# Mutating a minibinder against an Amycolatopsis protein

The target is a carboxypeptidase regulatory-like domain-containing protein from Amycolatopsis.

Target sequence: MLFALEPADPDIEVLKACGYREPAVARGDERTRSITFEGASRTVVLTVTPTSGGLVRVDGWLTPPAALPVELRTPDGPVATSSDERGRFAFDQVGRGTVQLVVRDNGTTLTPSIVV

Starting minibinder sequence: SSEREVELLKAPAEDVDKRLEDVVKEGGGNPDSRDALWELLALILFLIHVFKRRKKEAKEEGKKEEEEEIERILKELRELKDEVLDAIIEFMSQ

Predicted structure:
């Protein structure tokens, strides 16, 4: 039962990746890219930007806009911040690897895992 | 109510297109242009959310003409979203 899913859990919304954007011109260096996630009640857009030291910055937008706790689960452990009233948030200096966004209000919104 | 809200929100959508054009002409080399792109993205995503809700309501109310008008608006907003994201991606990749 560890992998039993409760797909009808009213307190959990799992978003689906539905859009990916990257620079139009192929380049040697890694560039900023975006991923859009949609669910029944929320949309999240993330951008992933390489930074110095082999790290990335993750910027995000929540829709509908709301100031909410947000957490990024990373291989180095969870990192927490809050979105602002316009639904904007950011995580600086994120280690490479598989990450997952968690947004909390009365329930929980999850993205699928992505590689940054 | 829902028809009135759609009409009131058309002007902000047209303004977004104009503001994006201006930001692209100025290029992404200064911090004010970067903040403007992020502000535009947030506005576009908000408008898409509002119009998706109105489309669902129009469909449930059987208002086919309104539903089709909203779908045209959503198509334009999604194209603008992609243009803004492309601009952000190019700016941040420099």
């Amino acid at each position: 039962m560890l992998f039993a899913l409760e797909p009808a859990d009213p307190d959990i919304e799992v978003l689906k990746a539905c859009g990916y954007r990257e620079p139009a011109v192929a380049r040697g260096d890694e560039r900023t890219r975006s991923i859009t996630f949609e669910g029944a009640s929320r949309t999240v857009v993330l951008t992933v930007t390489p930074t110095s030291g082999g790290l990335v910055r993750v910027d995000g937008w929540l829709t509908p806009p709301a100031a909410l706790p947000v957490e990024l689960r990373t291989p180095d452990g969870p990192v927490a911040t809050s979105s602002d009233e316009r639904g904007r948030f950011a995580f600086d200096q994120v280690g490479r690897g598989t990450v997952q966004l968690v947004v909390r209000d009365n329930g929980t919104t999850l993205t699928p895992s992505i590689v940054v | 109510s829902s028809e009135r809200e759609v009409e009131l929100l058309k002007a902000p959508a047209e303004d977004v297109d104009k503001r994006l054009e201006d930001v692209v002409k100025e290029g992404g080399g200064n911090p004010d242009s970067r903040d403007a792109l992020w502000e535009l993205l947030a506005l576009i995503l908000f408008l898409i959310h509002v119009f998706k809700r109105r489309k669902k309501e129009a469909k449930e109310e059987g208002k086919k003409e309104e539903e089709e008008e909203i779908e045209r608006i959503l198509k334009e907003l999604r194209e603008l979203k992609d243009e803004v994201l492309d601009a952000i991606i190019e700016f941040m990749s420099q």

All structures and effects on binding described here are computer predictions rather than measurements.

Variant 1. The binder's Asp82, on helix 3, rests against the target's Arg21 and forms a salt bridge with it. Does D82R leave the target bound more firmly than the starting design does? Result: No, less firmly, by prediction. The variant cannot be placed on the target with confidence, so its contacts are unknown. A likely cause is the charge reversal, which would put one arginine beside another. The starting design remains the parent sequence, meaning the best design so far, on which each new mutation is made.

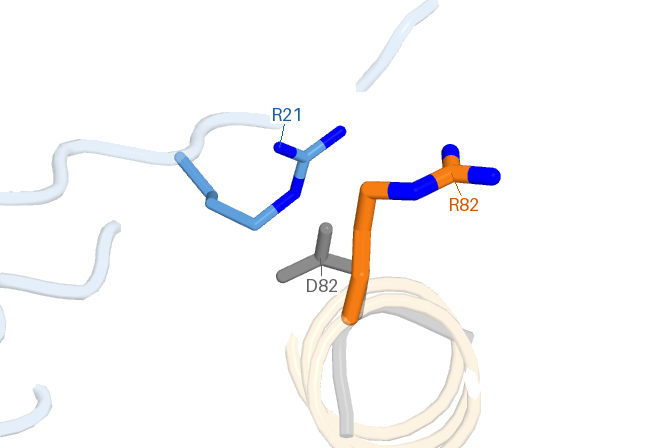
The D82R mutation beside the target's Arg21, with the old side chain in gray, the new one in orange and the target residue in blue. Throughout, dashed lines are the polar contacts of just the one model drawn; the discussion ignores those that don't recur across predictions.

Variant 2. Leu85, on the binder's helix 3, lies against Arg21 and Val45 in the target's strands. What's the likely effect of L85N? Result: Likely a loss in predicted binding. The asparagine only grazes the target's Arg21, Ser34, Thr36 and Val45. Elsewhere, binder Ile89 picks up target Ser34, while binder Leu45 loses target Trp61. A shorter, polar side chain probably covers the nonpolar surface around Val45 less well than leucine does.

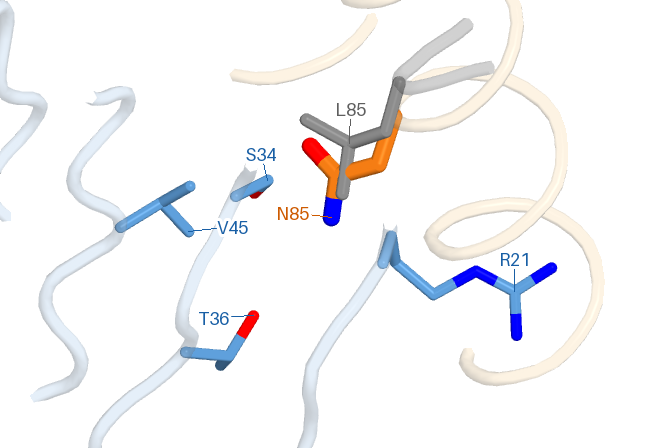
L85N with the target's Arg21, Ser34, Thr36 and Val45.

Variant 3. The binder's Glu39, on helix 2, forms a salt bridge with Arg86 in a target loop. How does the E39Q variant fare compared with the parent sequence? Result: It is predicted to fare about equally. The neutral glutamine has no lasting contact with the target, though binder Lys81 gains a hydrogen bond to target Thr36. Either the original salt bridge is worth little or the new bond offsets its loss. Glu39 stays in the parent sequence.

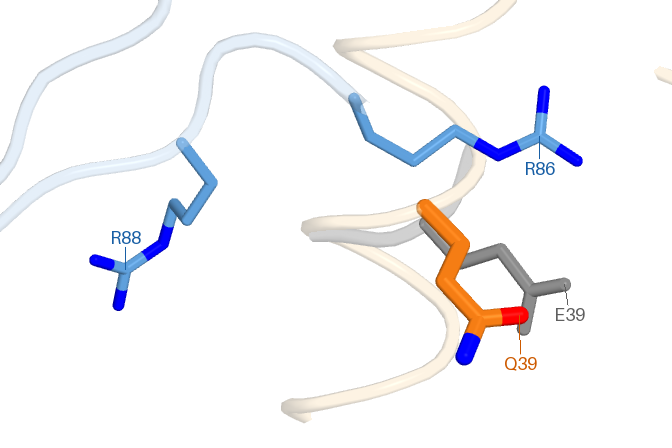
E39Q shown with the target's Arg86 and Arg88.

Variant 4. Asp86, on the binder's helix 3, also pairs its charge with the target's Arg21. Is the target held more firmly with D86Q? Result: No, about as firmly in the prediction. Glutamine hydrogen bonds to Arg21 and to the backbone of target Glu22. These neutral bonds plausibly make up for the salt bridge, but the mutation is not kept.

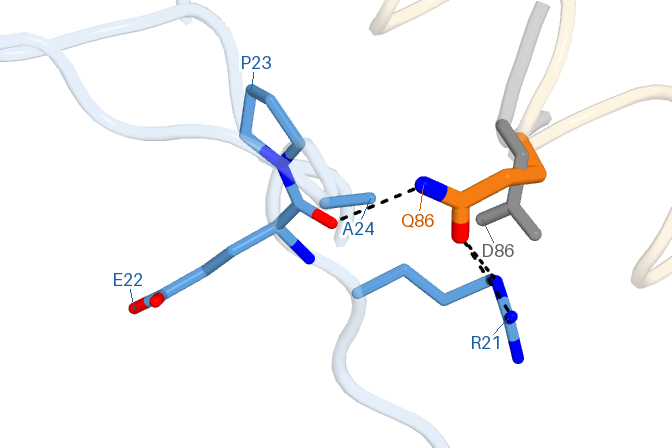
D86Q alongside the target's Arg21, Glu22, Pro23 and Ala24.

Variant 5. The binder's Glu90 sits on helix 3 and has no consistent partner on the target. What should we expect from E90F? Result: Likely no real change in computed binding. Phenylalanine finds no partner either, which may be why such a different side chain matters so little. Elsewhere, binder Lys52 hydrogen bonds to the backbone of target Gly39, binder Arg78 forms a salt bridge with target Glu38, and binder Leu45 loses target Trp61. The parent sequence stands.

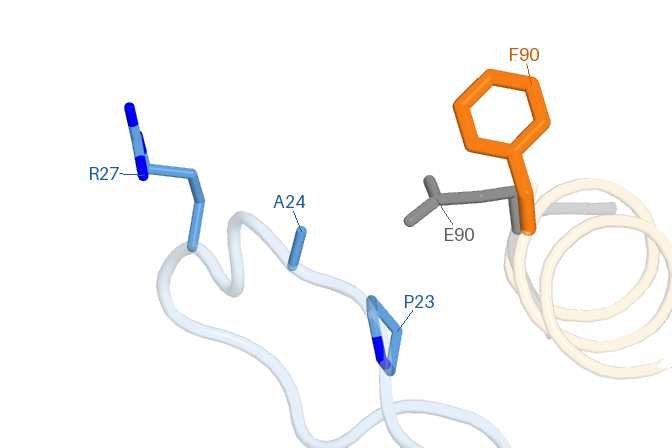
E90F with the target's Pro23, Ala24 and Arg27.

Variant 6. Leu45, on the binder's helix 2, nestles against the target's strand residues Val45, Trp61 and Thr63. How does L45P compare with the parent sequence? Result: It is predicted to fare far worse. No reliable bound arrangement emerges. Proline lacks the backbone amide hydrogen that a helix uses for bonding, so it may distort helix 2 as well as remove leucine's nonpolar contacts.

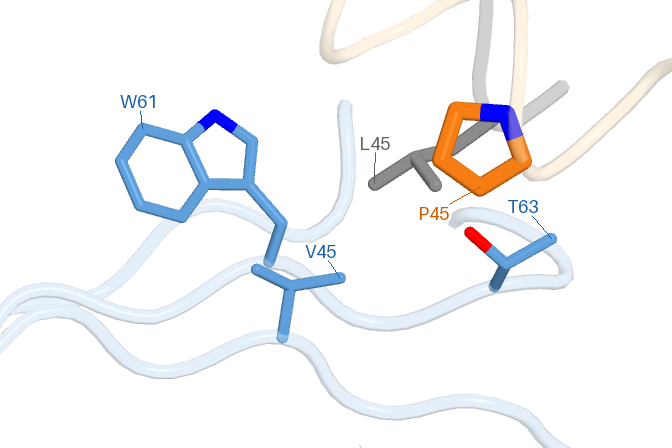
L45P and the target's Val45, Trp61 and Thr63.

Variant 7. The binder's Lys52, on helix 2, only brushes the target's Glu38 and Thr43. Does K52R give a firmer hold? Result: No, the modelled hold is about the same. Arginine hydrogen bonds to the backbone of target Gly39, and binder Lys81 gains a bond to target Thr36. Such bonds may add little because water can satisfy the same groups in the unbound proteins. Lysine is retained.

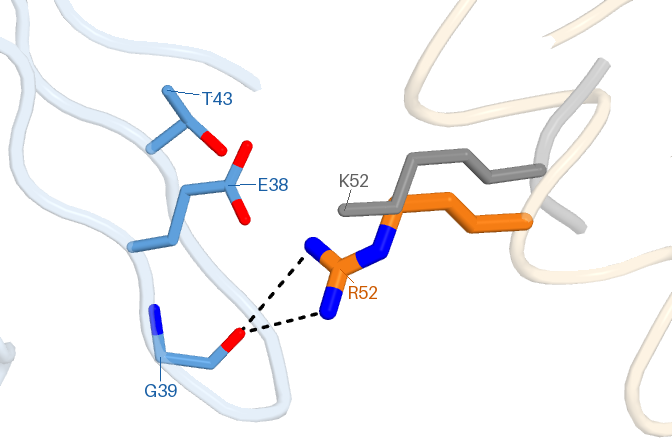
K52R near the target's Glu38, Gly39 and Thr43.

Variant 8. On helix 2, the binder's Leu45 offers a purely nonpolar side chain to the target's Val45, Trp61 and Thr63. What's the likely effect of L45Q? Result: A loss in binding is predicted. Of those partners, glutamine keeps only Thr63, to which it also hydrogen bonds. The binder's Leu41, Phe46 and His49 lose their contacts with the target's Trp61, Pro65 and Pro64, respectively, although binder Glu39 now leans on target Arg86. Glutamine suits helices well, so the loss suggests that this position needs nonpolar packing as well as an intact helix.

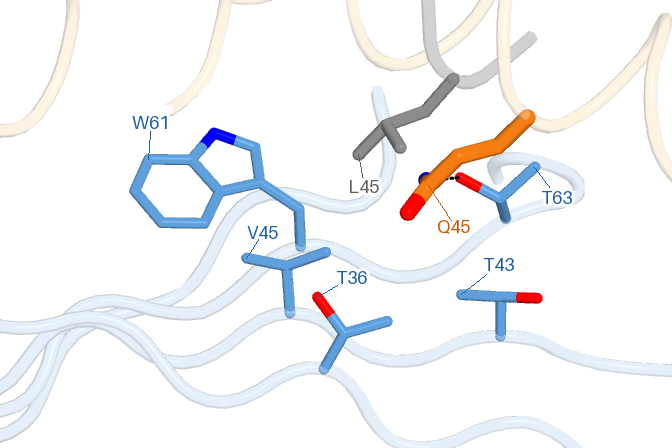
L45Q among the target's Thr36, Thr43, Val45, Trp61 and Thr63.

Variant 9. The binder's Glu39 reaches from helix 2 to the target's Arg86, and E39D shortens it by one carbon while keeping the charge. How does this variant fare? Result: It fares better in the prediction and becomes the parent sequence. Aspartate forms its salt bridge with target Arg88, as binder Asp35 now does too. Binder Ile88 gains contact with target Trp61, while binder Ile89 loses target Arg33. Since removing the charge made little difference in E39Q, the gain may come from placing that charge more usefully.

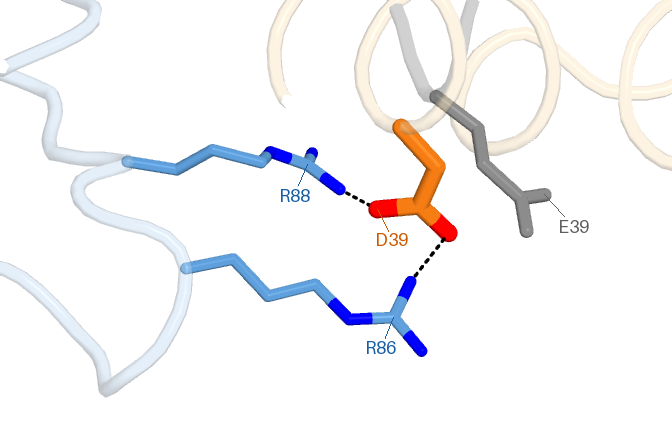
E39D beside the target's Arg86 and Arg88.

Variant 10. In the new parent sequence, His49 on helix 2 rests against the target's Thr63 and Pro64, where a strand gives way to a loop. Does H49I leave the target bound more firmly? Result: No, far less firmly, according to the prediction. Isoleucine still touches both residues and adds target Arg42, while binder Met92 gains target Thr47. However, target Trp61 loses its backbone hydrogen bond with binder Trp38 and its contact with binder Leu45, and binder Phe46 leaves target Pro65. Swapping a flat ring for a branched side chain may unsettle the seating of helix 2.

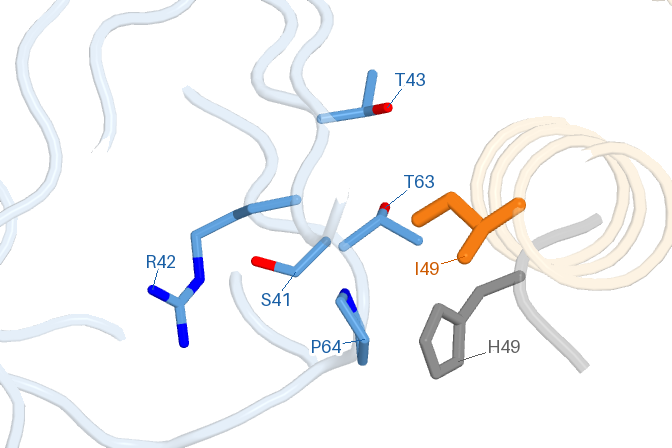
H49I with the target's Ser41, Arg42, Thr43, Thr63 and Pro64.

Variant 11. Leu41, on the binder's helix 2, sits against the target's Trp61. What is L41W likely to do? Result: Likely a large loss in predicted binding. The modelled complex is too uncertain for its contacts to be read. One reasonable guess is that tryptophan's double ring is too bulky for a space that leucine fits.

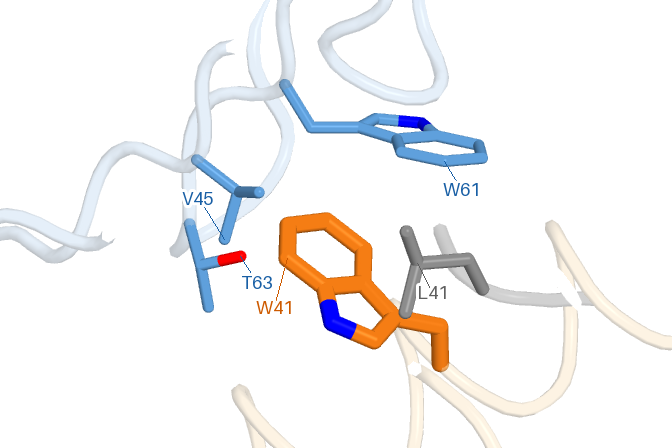
L41W shown with the target's Val45, Trp61 and Thr63.

Variant 12. The binder's Asp82, on helix 3, meets the target's Arg21 through both packing and a salt bridge. How does D82N fare against the parent sequence? Result: About equally, as computed, and it is not carried forward. Asparagine, similar in size but neutral, stays against Arg21 without the salt bridge. Taken with D82R, this suggests that the negative charge is dispensable here, while a long, positive side chain is poorly tolerated.

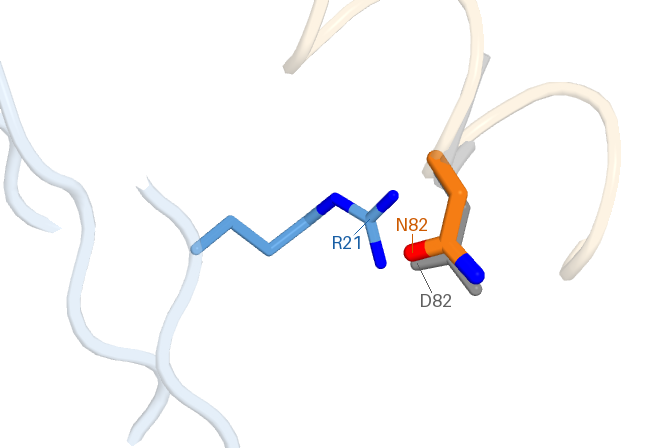
D82N next to the target's Arg21.

Variant 13. The binder's His49 extends from helix 2 to the target's Thr63 and Pro64. Would H49V hold the target more firmly than the parent sequence does? Result: No, the predicted hold is far weaker. Valine hardly reaches either residue. Short reach cannot explain both mutations at this position, because isoleucine keeps those contacts and also does far worse. Both replacements branch close to the backbone, which helices tend to disfavor, and both lack histidine's flat, polar ring. Either feature could matter.

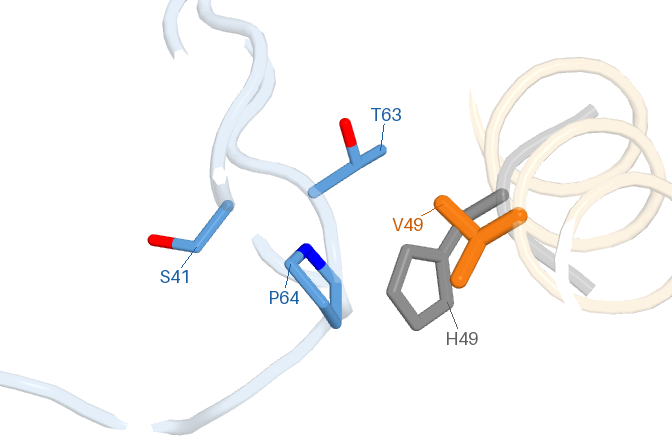
H49V and the target's Ser41, Thr63 and Pro64.

Variant 14. Ile89, on the binder's helix 3, spans the target's Arg21, Glu22, Pro23 and Thr32. What's the likely effect of I89N? Result: Binding is expected to weaken. Asparagine retains only Pro23 and Thr32. Binder Asp35 also loses its salt bridge with target Arg88, while binder Lys81 gains a hydrogen bond to target Thr36. Even charged and polar residues offer carbon surfaces, and isoleucine probably covers these better than a small amide does.

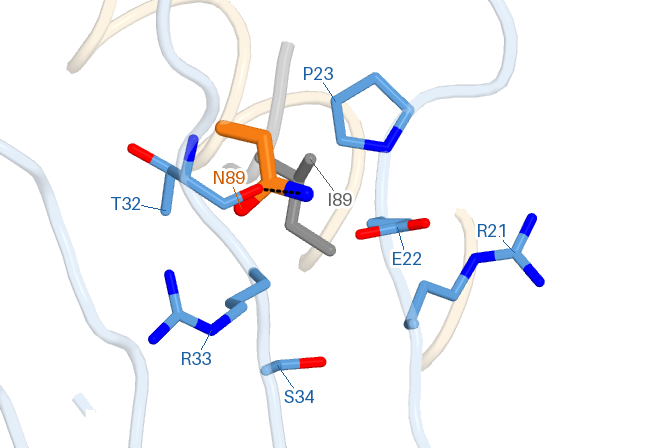
I89N among the target's Arg21, Glu22, Pro23, Thr32, Arg33 and Ser34.

Variant 15. The binder's Phe46, on helix 2, lies against Pro65 in a target loop. How does the F46W variant fare? Result: It is predicted to fare about equally, so phenylalanine stays. Tryptophan keeps the Pro65 contact, while the salt bridge between binder Asp35 and target Arg88 drops away. Aromatic rings often sit well against proline, and the larger ring appears to add nothing here.

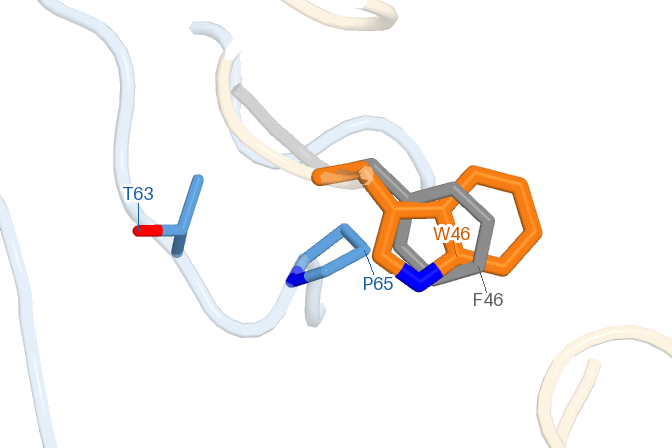
F46W beside the target's Thr63 and Pro65.

Variant 16. Trp38, on the binder's helix 2, touches the target's Asp59, Trp61 and Arg88 and has a backbone hydrogen bond with Trp61. Does W38F leave the target bound more firmly? Result: Yes, more firmly by prediction, and it joins E39D in the parent sequence. Phenylalanine keeps all of those interactions, while binder Asp35 loses its salt bridge with target Arg88. The contacts do not explain the gain, though the smaller ring may simply fit more comfortably.

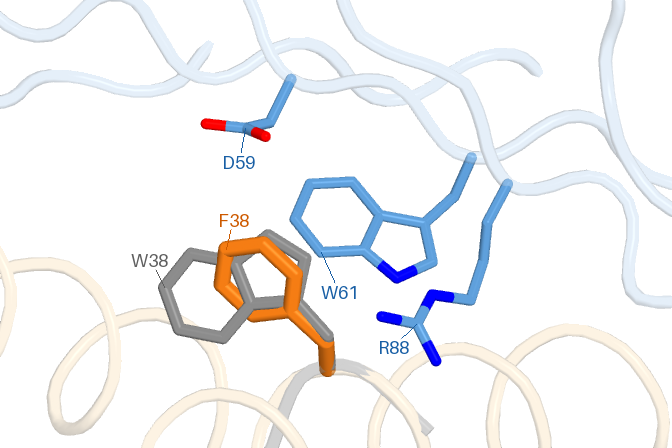
W38F with the target's Asp59, Trp61 and Arg88.

Variant 17. With Phe38 and Asp39 in place, the binder's Asp82 on helix 3 still lies against the target's Arg21 and pairs with its charge. What's the likely effect of D82N in this background? Result: Likely no real change in predicted binding. Asparagine again keeps the contact and gives up the salt bridge, perhaps at little cost because binder Asp86 can still pair with Arg21. The mutation is not kept.

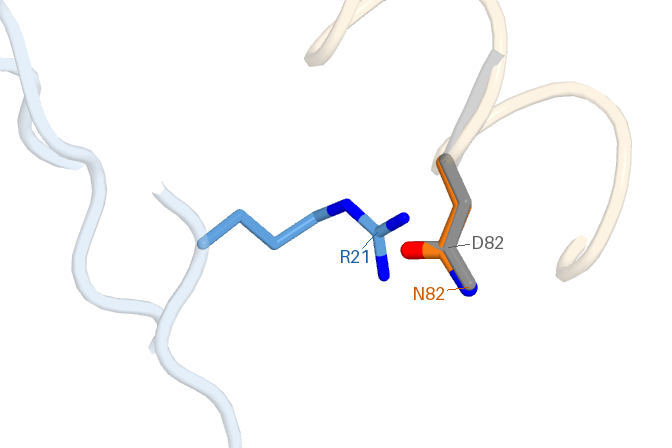
D82N, made in the W38F and E39D background, beside the target's Arg21.

The best design overall carries W38F and E39D. It is predicted to bind far better than the starting design, and its interface is modelled with confidence.

Final sequence: SSEREVELLKAPAEDVDKRLEDVVKEGGGNPDSRDALFDLLALILFLIHVFKRRKKEAKEEGKKEEEEEIERILKELRELKDEVLDAIIEFMSQ

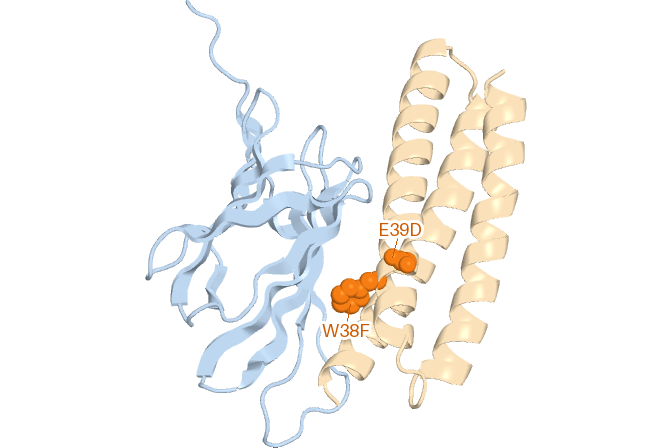
The whole final complex, with the target in pale blue, the binder in pale orange and the side chains changed by W38F and E39D as orange spheres.

So what does this target want from a binder? The predictions favor helices 2 and 3 laying well-fitted nonpolar side chains across its strands and neighboring loops. On helix 2, Phe38, Leu41 and Leu45 gather around the target's Trp61, joined by Ile88 from helix 3. Size appears to matter here, since phenylalanine beats tryptophan at binder position 38 and leucine is far preferable to tryptophan at 41. Further along the binder, either phenylalanine or tryptophan serves at 46, against target Pro65, while histidine is strongly favored over isoleucine or valine at 49.

On helix 3, the predictions favor nonpolar Leu85 and Ile89 over asparagine, covering the target's Val45, Thr32 and the stretch from Arg21 to Pro23. The binder's Met92 and Ser93 extend the interface toward the target's Arg31 and Thr49, though neither is tested by mutation.

Among charged positions, the predictions favor a short acid at binder position 39, which pairs with both Arg86 and Arg88 of the target in the final complex. Near target Arg21, either Asp82 or Asp86 of the binder can become a neutral amide at little predicted cost, but changing both is untested. The mutations tried at the binder's outlying positions 52 and 90 make little difference. The binder choices to avoid, by these predictions, are arginine at 82, polar amides at 45, 85 and 89, proline at 45, tryptophan at 41, and isoleucine or valine at 49.